Student: The target is a PemK-like, MazF-like toxin of a type II toxin-antitoxin system from Alkalibacterium, and the binder is a nanobody.

Target: MHGSKMMNKTISPNDVVGLYVSYLDGTGGKRRPVLILKTYKEELSFFRLTSQYESKSSKIRKQYYPIKHWKEAGLKKPSWIDVGSVLKVNRTHLDSVTKIGALDTDDIDGLAQFIKKIDYHK

Starting nanobody: EVQLVESGGGLVQAGGSLGLSCSASGLVFEFFRFGWYRQAPGKQREFVARINLDGSTNYADTVKGRFTISRDNAKNTVYLQMNSLKPEDTAVYYCSSSFLNSEPYWGQGTLVTVSS

The two are predicted to dock like this:
């Protein structure tokens, strides 16, 4: 078990947390930071964070929001939020969740403006 | 967990005013669009007002000039100020929230009755 114990009341909207994210085919996974958007029953909805902006195509980079105050959010290096898709996970399938920090007001506002520009299809 | 809780409904005479509130929790309020819908007995739920992330608004033609939607991001609350009320405004009013084009979450509703 890595980091804090996982409990429902310890995961809140705007939390930046580290969680184990499985590959699509289920053969393993990667631990990565995410921004919690909302919680509903056992489901967490989130955006992924990344520090690997420069290695992405220009199309993908258009969906990455640059966190202004990443140090204050508890991150150790410049990081971006991938708003390309909202991901979901059942918290009962997670091995661990570690609280990293939270976005400050400037980044919340900046991200909200950035999200408005993205066209999501249902 | 996402919850939308409406309040402020009640009985009011025609020509009067009433303010509705919708308290949202379990989501990052600033990232969601909010709206008000209403459903009169025997009718389908209809759009009333919407407020976007940037504060821009849209209204149904039947309420333009009489109703005002607003949001207070600091309080995680959406408001609907209803003025010059008419008997045809009688309905259960529902708060909704959605992330852009996703399916919305709904509150339980609050009843507004406008007497003639």
């Amino acid at each position: 078990m890595h980091g804090s114990k996982m409990m429902n009341k310890t995961i809140s909207p705007n939390d930046v947390v580290g969680l184990y994210v499985s590959y699509l085919d289920g053969t393993g996974g990667k631990r990565r930071p995410v921004l919690i958007l909302k919680t509903y029953k056992e489901e967490l909805s989130f955006f992924r964070l990344t520090s690997q902006y420069e290695s992405k195509s220009s199309k993908i980079r258009k969906q990455y929001y640059p966190i202004k105050h990443w140090k204050e959010a508890g991150l150790k290096k410049p990081s971006w939020i991938d708003v390309g898709s909202v991901l979901k996970v059942n918290r009962t399938h997670l091995d661990s969740v570690t609280k990293i920090g939270a976005l400050d007001t400037d980044d919340i506002d900046g991200l909200a403006q950035f999200i408005k520009k993205i066209d999501y299809h249902k | 967990e996402v919850q939308l809780v409406e309040s402020g409904g009640g009985l009011v005479q025609a020509g009067g005013s009433l303010g509705l509130s919708c308290s949202a929790s379990g989501l990052v309020f600033e990232f969601f669009r909010f709206g008000w819908y209403r459903q009169a007995p025997g009718k389908q739920r209809e759009f009333v007002a919407r407020i976007n992330l940037d504060g821009s608004t849209n209204y149904a033609d039947t309420v333009k000039g009489r109703f005002t939607i607003s949001r207070d991001n600091a309080k995680n609350t959406v408001y609907l100020q209803m003025n010059s009320l008419k008997p045809e405004d009688t309905a259960v009013y529902y708060c909704s929230s959605s992330f852009l084009n996703s399916e919305p979450y709904w509150g339980q509703g609050t009843l507004v009755t406008v007497s003639s």

What is the site like?

Tutor: It spans target strands bearing Leu37, Lys38, Tyr40 and Phe47, and a helical stretch from Ile108 to Tyr120. Numbering runs sequentially along each chain, with no antibody scheme. All structures and outcomes here are computed predictions, untested by experiment.

Student: In the binder's CDR1, Glu30 rests on target Ile108 and Phe32 on target Lys38. What do E30N and F32I do to binding?

Tutor: They are predicted to weaken it greatly, so the starting design remains the parent, our best so far. No reliable pose emerges, and neither mutation can be blamed alone.

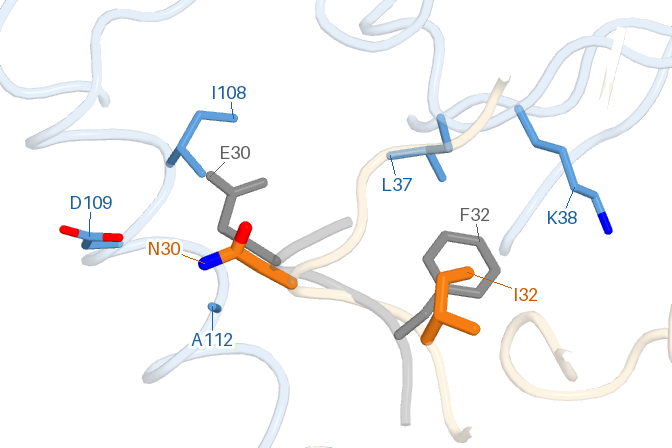
E30N and F32I near target Lys38 and Ile108, with old side chains gray, new ones orange and target residues blue. Dashes in these pictures mark polar contacts in a single prediction; the text follows the consensus of the predictions, so the two can differ.

Student: Binder Gly26 makes a backbone hydrogen bond with target Thr39, while Asn101 in CDR3 grazes target His121 and Lys122. Does the G26W, N101L variant lose or gain affinity?

Tutor: It loses much of its predicted affinity and is dropped. Its placement is uncertain. Tryptophan may not fit where glycine does, but N101L could also matter.

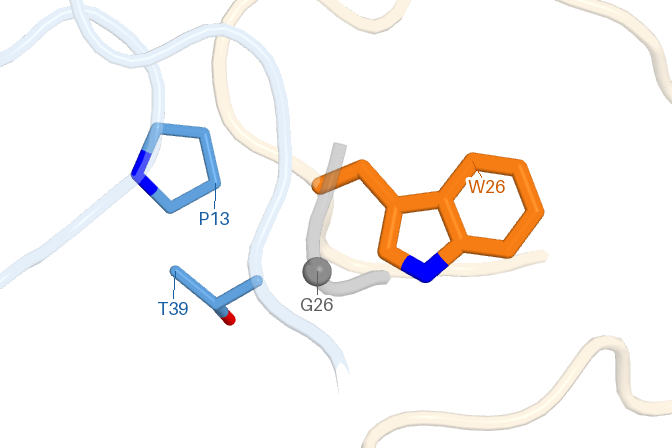
G26W beside target Pro13 and Thr39, with the variant laid onto the parent's pose.

Student: Asp54 in CDR2 forms a salt bridge with target Lys116, and Glu103 in CDR3 has no steady partner. Does the D54S, E103R variant hold on more tightly?

Tutor: Seemingly not; its modelled grip loosens sharply, and the parent stays. Both mutations remove negative charge, but without a dependable pose the cause is unclear.

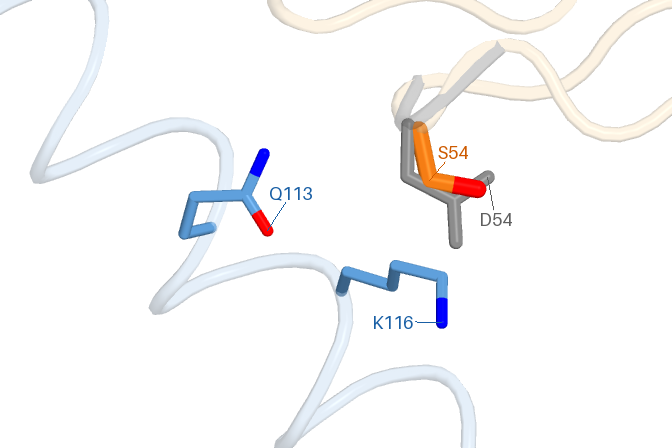
D54S near target Gln113 and Lys116.

Student: G26H, F32W and F99P change the binder's contacts with target Thr39 and Lys38, plus CDR3's Phe99, which lies against target Phe47, Val86 and Ile115. Is binding tighter or looser?

Tutor: Far looser, by prediction, so none is kept. No convincing complex forms. Proline may leave a hydrophobic patch uncovered and constrain the loop, though its effect isn't isolated.

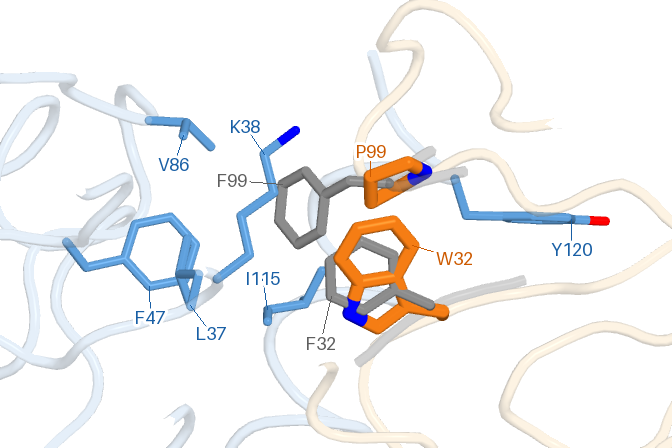
F99P and F32W with target Lys38, Phe47, Val86 and Ile115.

Student: Leu53 in CDR2 sits against target Ala112 and Ile115. After L53P, does the binder attach better?

Tutor: No, it is expected to attach much less well, and leucine stays. The pose becomes unreliable. Proline probably covers less of the helix's nonpolar surface, and its ring may distort the CDR2 backbone.

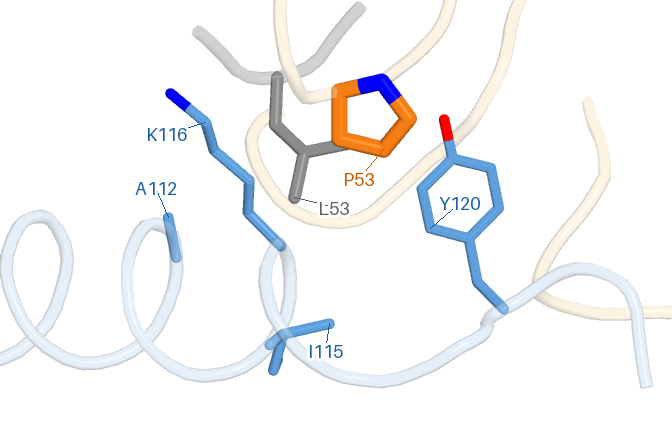
L53P beside target Ala112 and Ile115.

Student: Back to binder Phe32, which leans on target Lys38. What does F32D do to binding?

Tutor: It strengthens predicted binding, and this variant becomes the parent. Asp32 forms a salt bridge with Lys38, suggesting that pairing with the lysine's charge beats covering it with a ring. Elsewhere, binder Leu27, Leu53 and Leu100 gain contacts with target Lys38, Lys116 and Phe47, respectively. Binder Val28 leaves target Leu37, and binder Asp54 loses its salt bridge, which therefore looks dispensable.

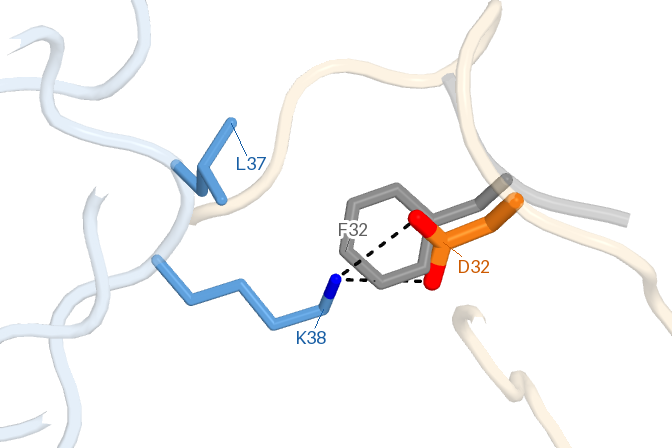
F32D next to target Leu37 and Lys38.

Student: Leu27 in CDR1 now touches target Lys38, and Ser102 in CDR3 skims target Val86 and Lys88. Do L27T and S102T raise or lower affinity?

Tutor: Computed affinity falls steeply, so the parent stands. There is no trustworthy pose. The shorter, more polar threonine might shelter Lys38's hydrocarbon stem poorly, but either mutation could be responsible.

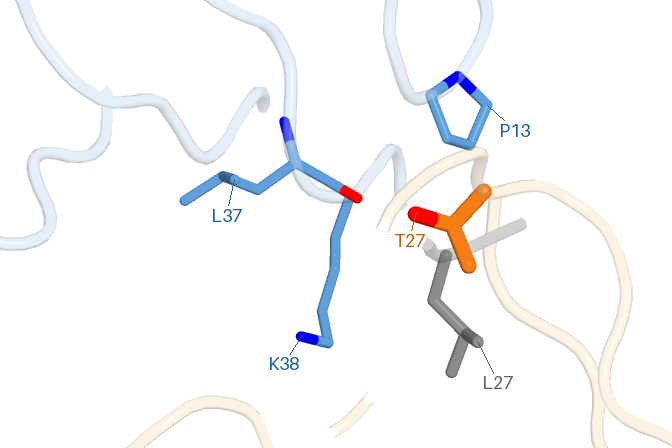
L27T near target Pro13, Leu37 and Lys38, with the variant superimposed on the parent's pose.

Student: Phe31 in CDR1 nestles among target Leu37, Ile108, Leu111, Ala112 and Ile115. Does the F31M variant grip more tightly?

Tutor: Seemingly not; its predicted hold is far looser, and phenylalanine is retained. The binder finds no clear placement. Methionine is also hydrophobic, so this pocket between strand and helix probably needs a broad, rigid ring.

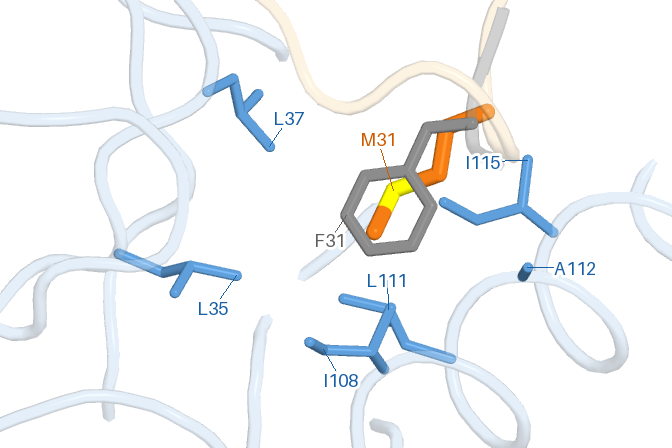
F31M among target Leu37, Ile108, Leu111, Ala112 and Ile115.

Student: Binder Phe99 currently contacts target Leu37, Phe47, Val86 and Ile115. Does the F99Y variant bind more tightly or more loosely?

Tutor: More tightly than the parent in the model, so it takes over. Tyr99 keeps those contacts except Leu37 and hydrogen-bonds to the backbone of target Val83. The hydroxyl likely adds a polar anchor while the ring still covers the patch. That apparently outweighs losing binder Gly26's bond to target Thr39 and binder Leu100's contact with target Phe47.

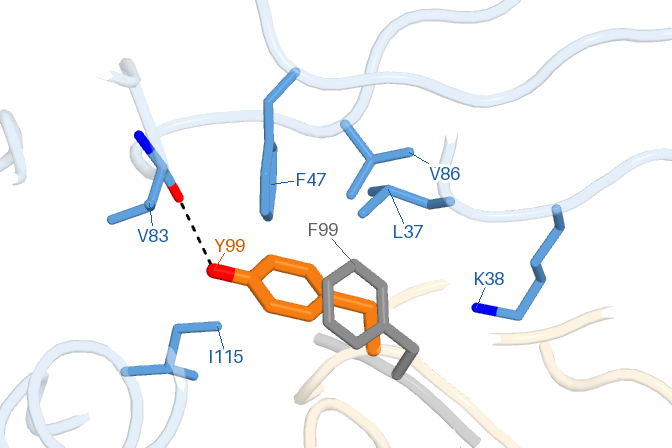
F99Y with target Phe47, Val83, Val86 and Ile115.

Student: Val28 in CDR1 touches target Pro13 and Asn14, while Asn52 in CDR2 has no lasting contact. After V28I and N52R, does the binder attach better?

Tutor: Yes, it is predicted to attach far better, and both carry forward. Ile28 additionally reaches target Leu37. Arg52 lies against target Asp119 and hydrogen-bonds to the backbone of target Lys122, while binder Phe31 picks up target Phe47. Longer side chains plausibly close gaps at both positions, with arginine suiting its acidic neighbour, but the credit can't be divided.

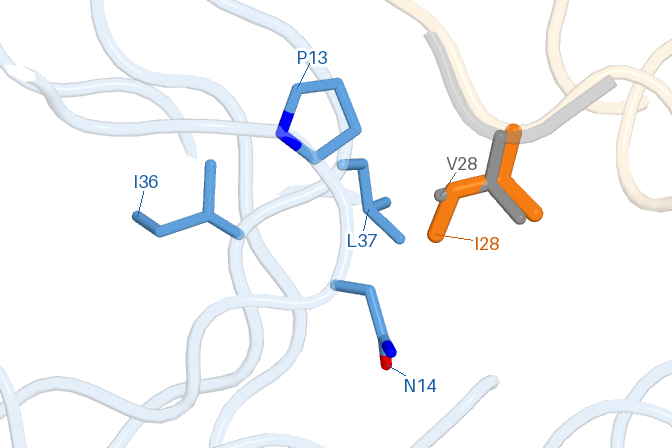
V28I beside target Pro13, Asn14 and Leu37.

Student: Ser97 in CDR3 only brushes target Lys38. What does S97T do to binding?

Tutor: Nothing notable; predicted binding holds steady, and the parent keeps serine. Thr97 is just as peripheral, so its extra methyl probably has little to offer. Binder Leu100 gains contact with target Lys122, while binder Ile28 loses target Leu37.

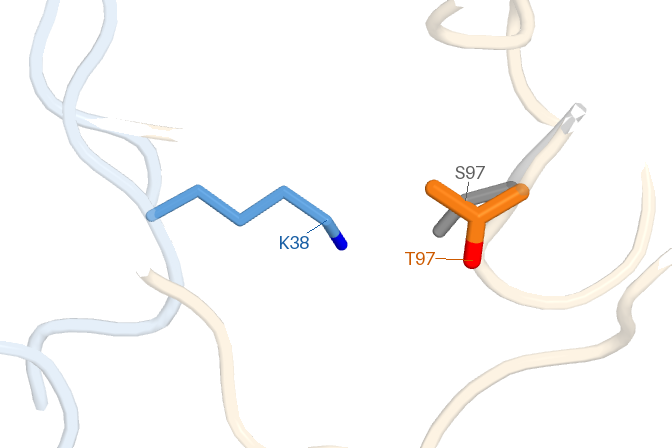
S97T near target Lys38.

Student: Binder Leu53 now lies along target Ile115, Lys116 and Asp119, its backbone hydrogen-bonding to that aspartate. Does the L53K variant lose or gain affinity?

Tutor: It loses a great deal of modelled affinity and is set aside. Lys53 retains only Ile115, and target Asp119 also loses its salt bridge with binder Arg33 and its packing with binder Arg52. Despite the nearby acid, this position seems to want a nonpolar side chain, perhaps because target Lys116 repels another positive charge.

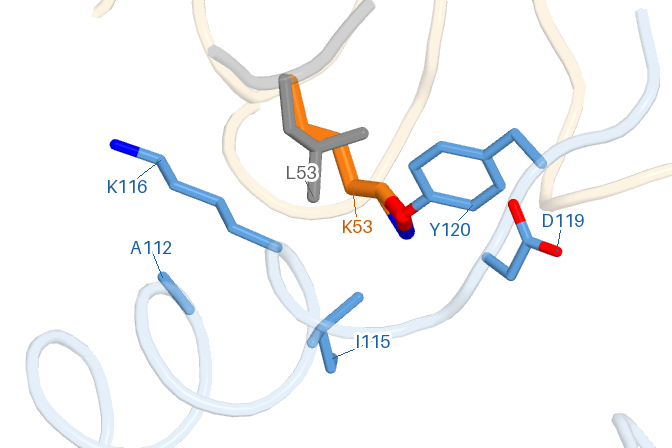
L53K alongside target Ile115, Lys116 and Asp119.

Student: Besides that salt bridge, Arg33 in CDR1 touches target Lys122 and bonds to its backbone. Tyr105 in CDR3 rests on target Lys38 and Tyr40 and hydrogen-bonds to target Glu43 and Ser45. Does the R33L, Y105D variant hold on more tightly?

Tutor: Seemingly not; its computed grip loosens, so the parent remains. Leu33 has no stable contact. Asp105 forms a salt bridge with Lys38, but binder Asp32 loses its own, and binder Leu27 and Arg52 lose packing. The two aspartates may compete for one lysine, while leucine cannot replace arginine's polar bonds.

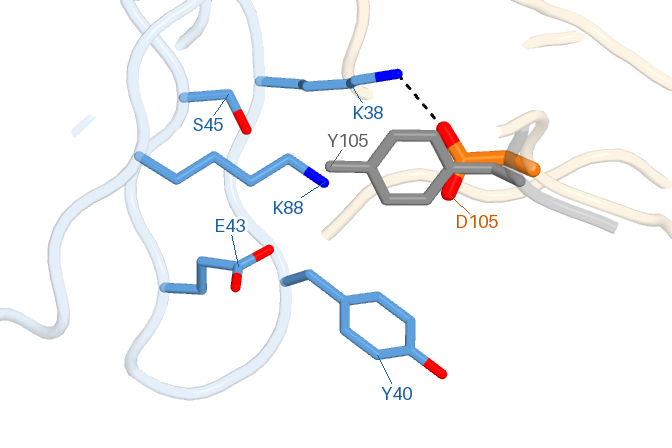
Y105D with target Lys38, Tyr40, Glu43 and Ser45.

Student: Binder Gly26 now just grazes the target around Thr39, binder Asp32 pairs with target Lys38, and binder Tyr99 covers its patch and bonds to target Val83. After G26V, D32S and Y99F, is attachment better?

Tutor: No, predicted attachment is much poorer, and all are discarded. No pose is credible enough to inspect. Removing both the charge and the hydroxyl probably hurts, and valine may add strain.

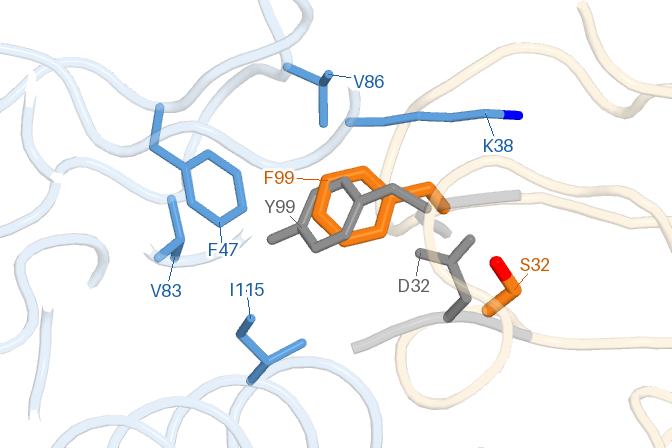
Y99F and D32S near target Lys38, Phe47 and Val83.

Student: Binder Ile28 contacts target Pro13, Asn14 and Leu37, and Leu100 in CDR3 touches target Asp119. Binder Tyr105 still meets target Lys38, Tyr40, Glu43 and Ser45. Do I28F, L100F and Y105F make binding tighter or looser?

Tutor: Much looser, according to the prediction, leaving the parent unchanged. Phe28 keeps Asn14 and Leu37, Phe100 touches target Ile118 and Asp119, and Phe105 retains only Tyr40. Reduced contact at 105 or extra bulk at 100 could be the cause, but the effects are entangled.

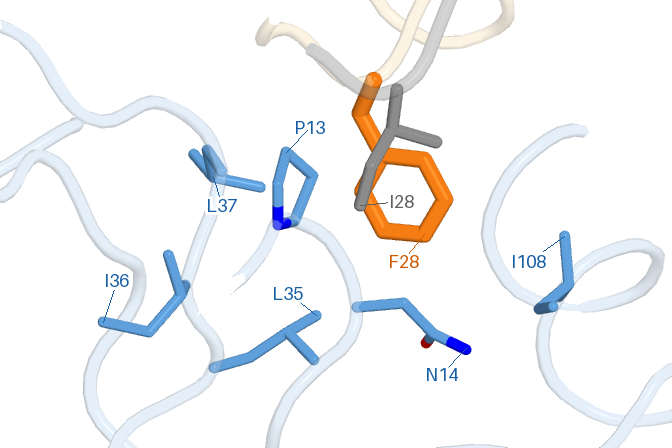
I28F near target Pro13, Asn14 and Leu37.

Student: With binder Ile28 and Tyr105 making those same contacts, and binder Asp54 scarcely reaching target Lys116 and Tyr120, what do I28F, D54M and Y105W do to binding?

Tutor: They strengthen it in the model, giving a new parent. Phe28 spans target Pro13, Asn14, Leu37 and Ile108, Met54 lies against Lys116, and Trp105 covers Lys38 and Tyr40 without tyrosine's hydrogen bonds. Binder Val2 gains target Tyr40, and binder Arg33 and Arg52 bond to the backbone of target Asp119. Broader packing may explain the gain. Since I28F also appears in the previous variant, its companions seem to decide the difference.

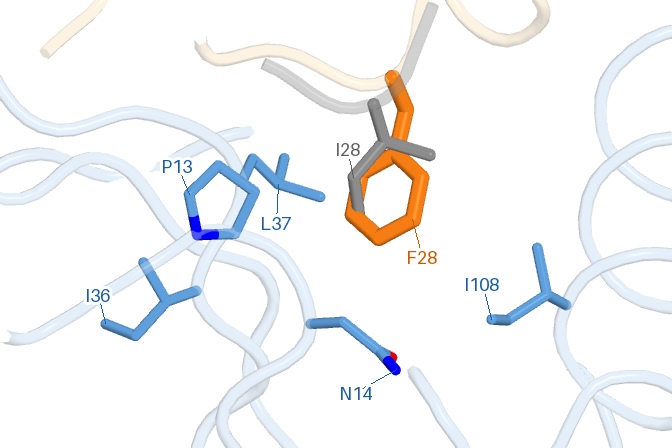
I28F with target Pro13, Asn14, Leu37 and Ile108.

Student: Binder Leu100 now touches target Asp119 and Lys122. Does the L100I variant lose or gain affinity?

Tutor: Neither gain nor loss is predicted, so leucine stays. Ile100 keeps only Lys122, suggesting that this position's contact with Asp119 contributes little.

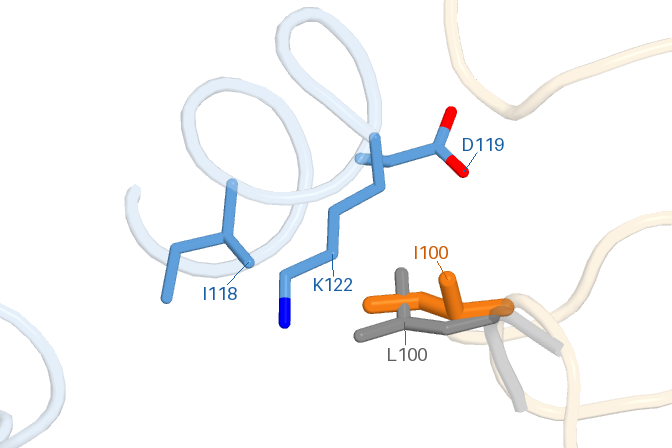
L100I beside target Ile118, Asp119 and Lys122.

Student: Which design is best overall?

Tutor: The one carrying V28F, F32D, N52R, D54M, F99Y and Y105W. Its interface is confidently modelled, and it is predicted to bind far better than the start.

Final nanobody: EVQLVESGGGLVQAGGSLGLSCSASGLFFEFDRFGWYRQAPGKQREFVARIRLMGSTNYADTVKGRFTISRDNAKNTVYLQMNSLKPEDTAVYYCSSSYLNSEPWWGQGTLVTVSS

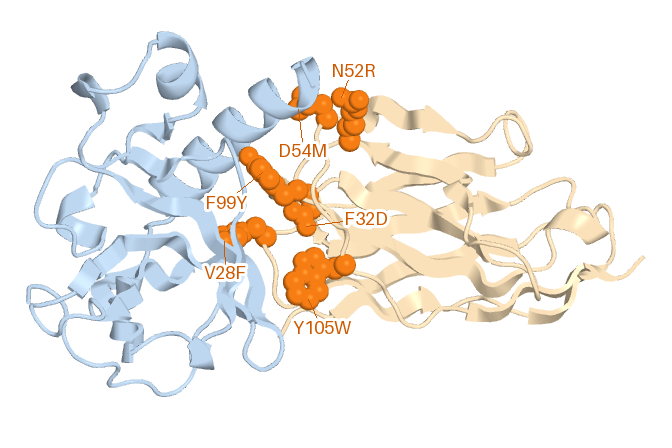
The whole final complex, with the target pale blue, the binder pale orange and side chains that differ from the start as orange spheres.

Student: What does this target want from a binder?

Tutor: The predictions favor aromatic rings on its hydrophobic surface: binder Phe31 between target Leu37 and the helix, and binder Tyr99 on target Phe47, Val86 and Ile115, with a hydroxyl for the target's Val83 backbone. They also favor aspartate at binder position 32 opposite target Lys38, and leucine at 53 against the helix. Single mutations support each of these.

Evidence from combined mutations points to binder arginines at 33 and 52 around target Asp119 and Lys122, a sizeable hydrophobic residue at 28, methionine at 54, and a large aromatic at 105 covering target Lys38 and Tyr40. Conservative swaps at binder positions 97 and 100 appear neutral.

The predictions argue against methionine at binder position 31 and proline or lysine at 53. Less certainly, because other mutations accompany them, they discourage replacing binder Gly26 or Leu27, putting proline at 99, or adding a competing acid at 105.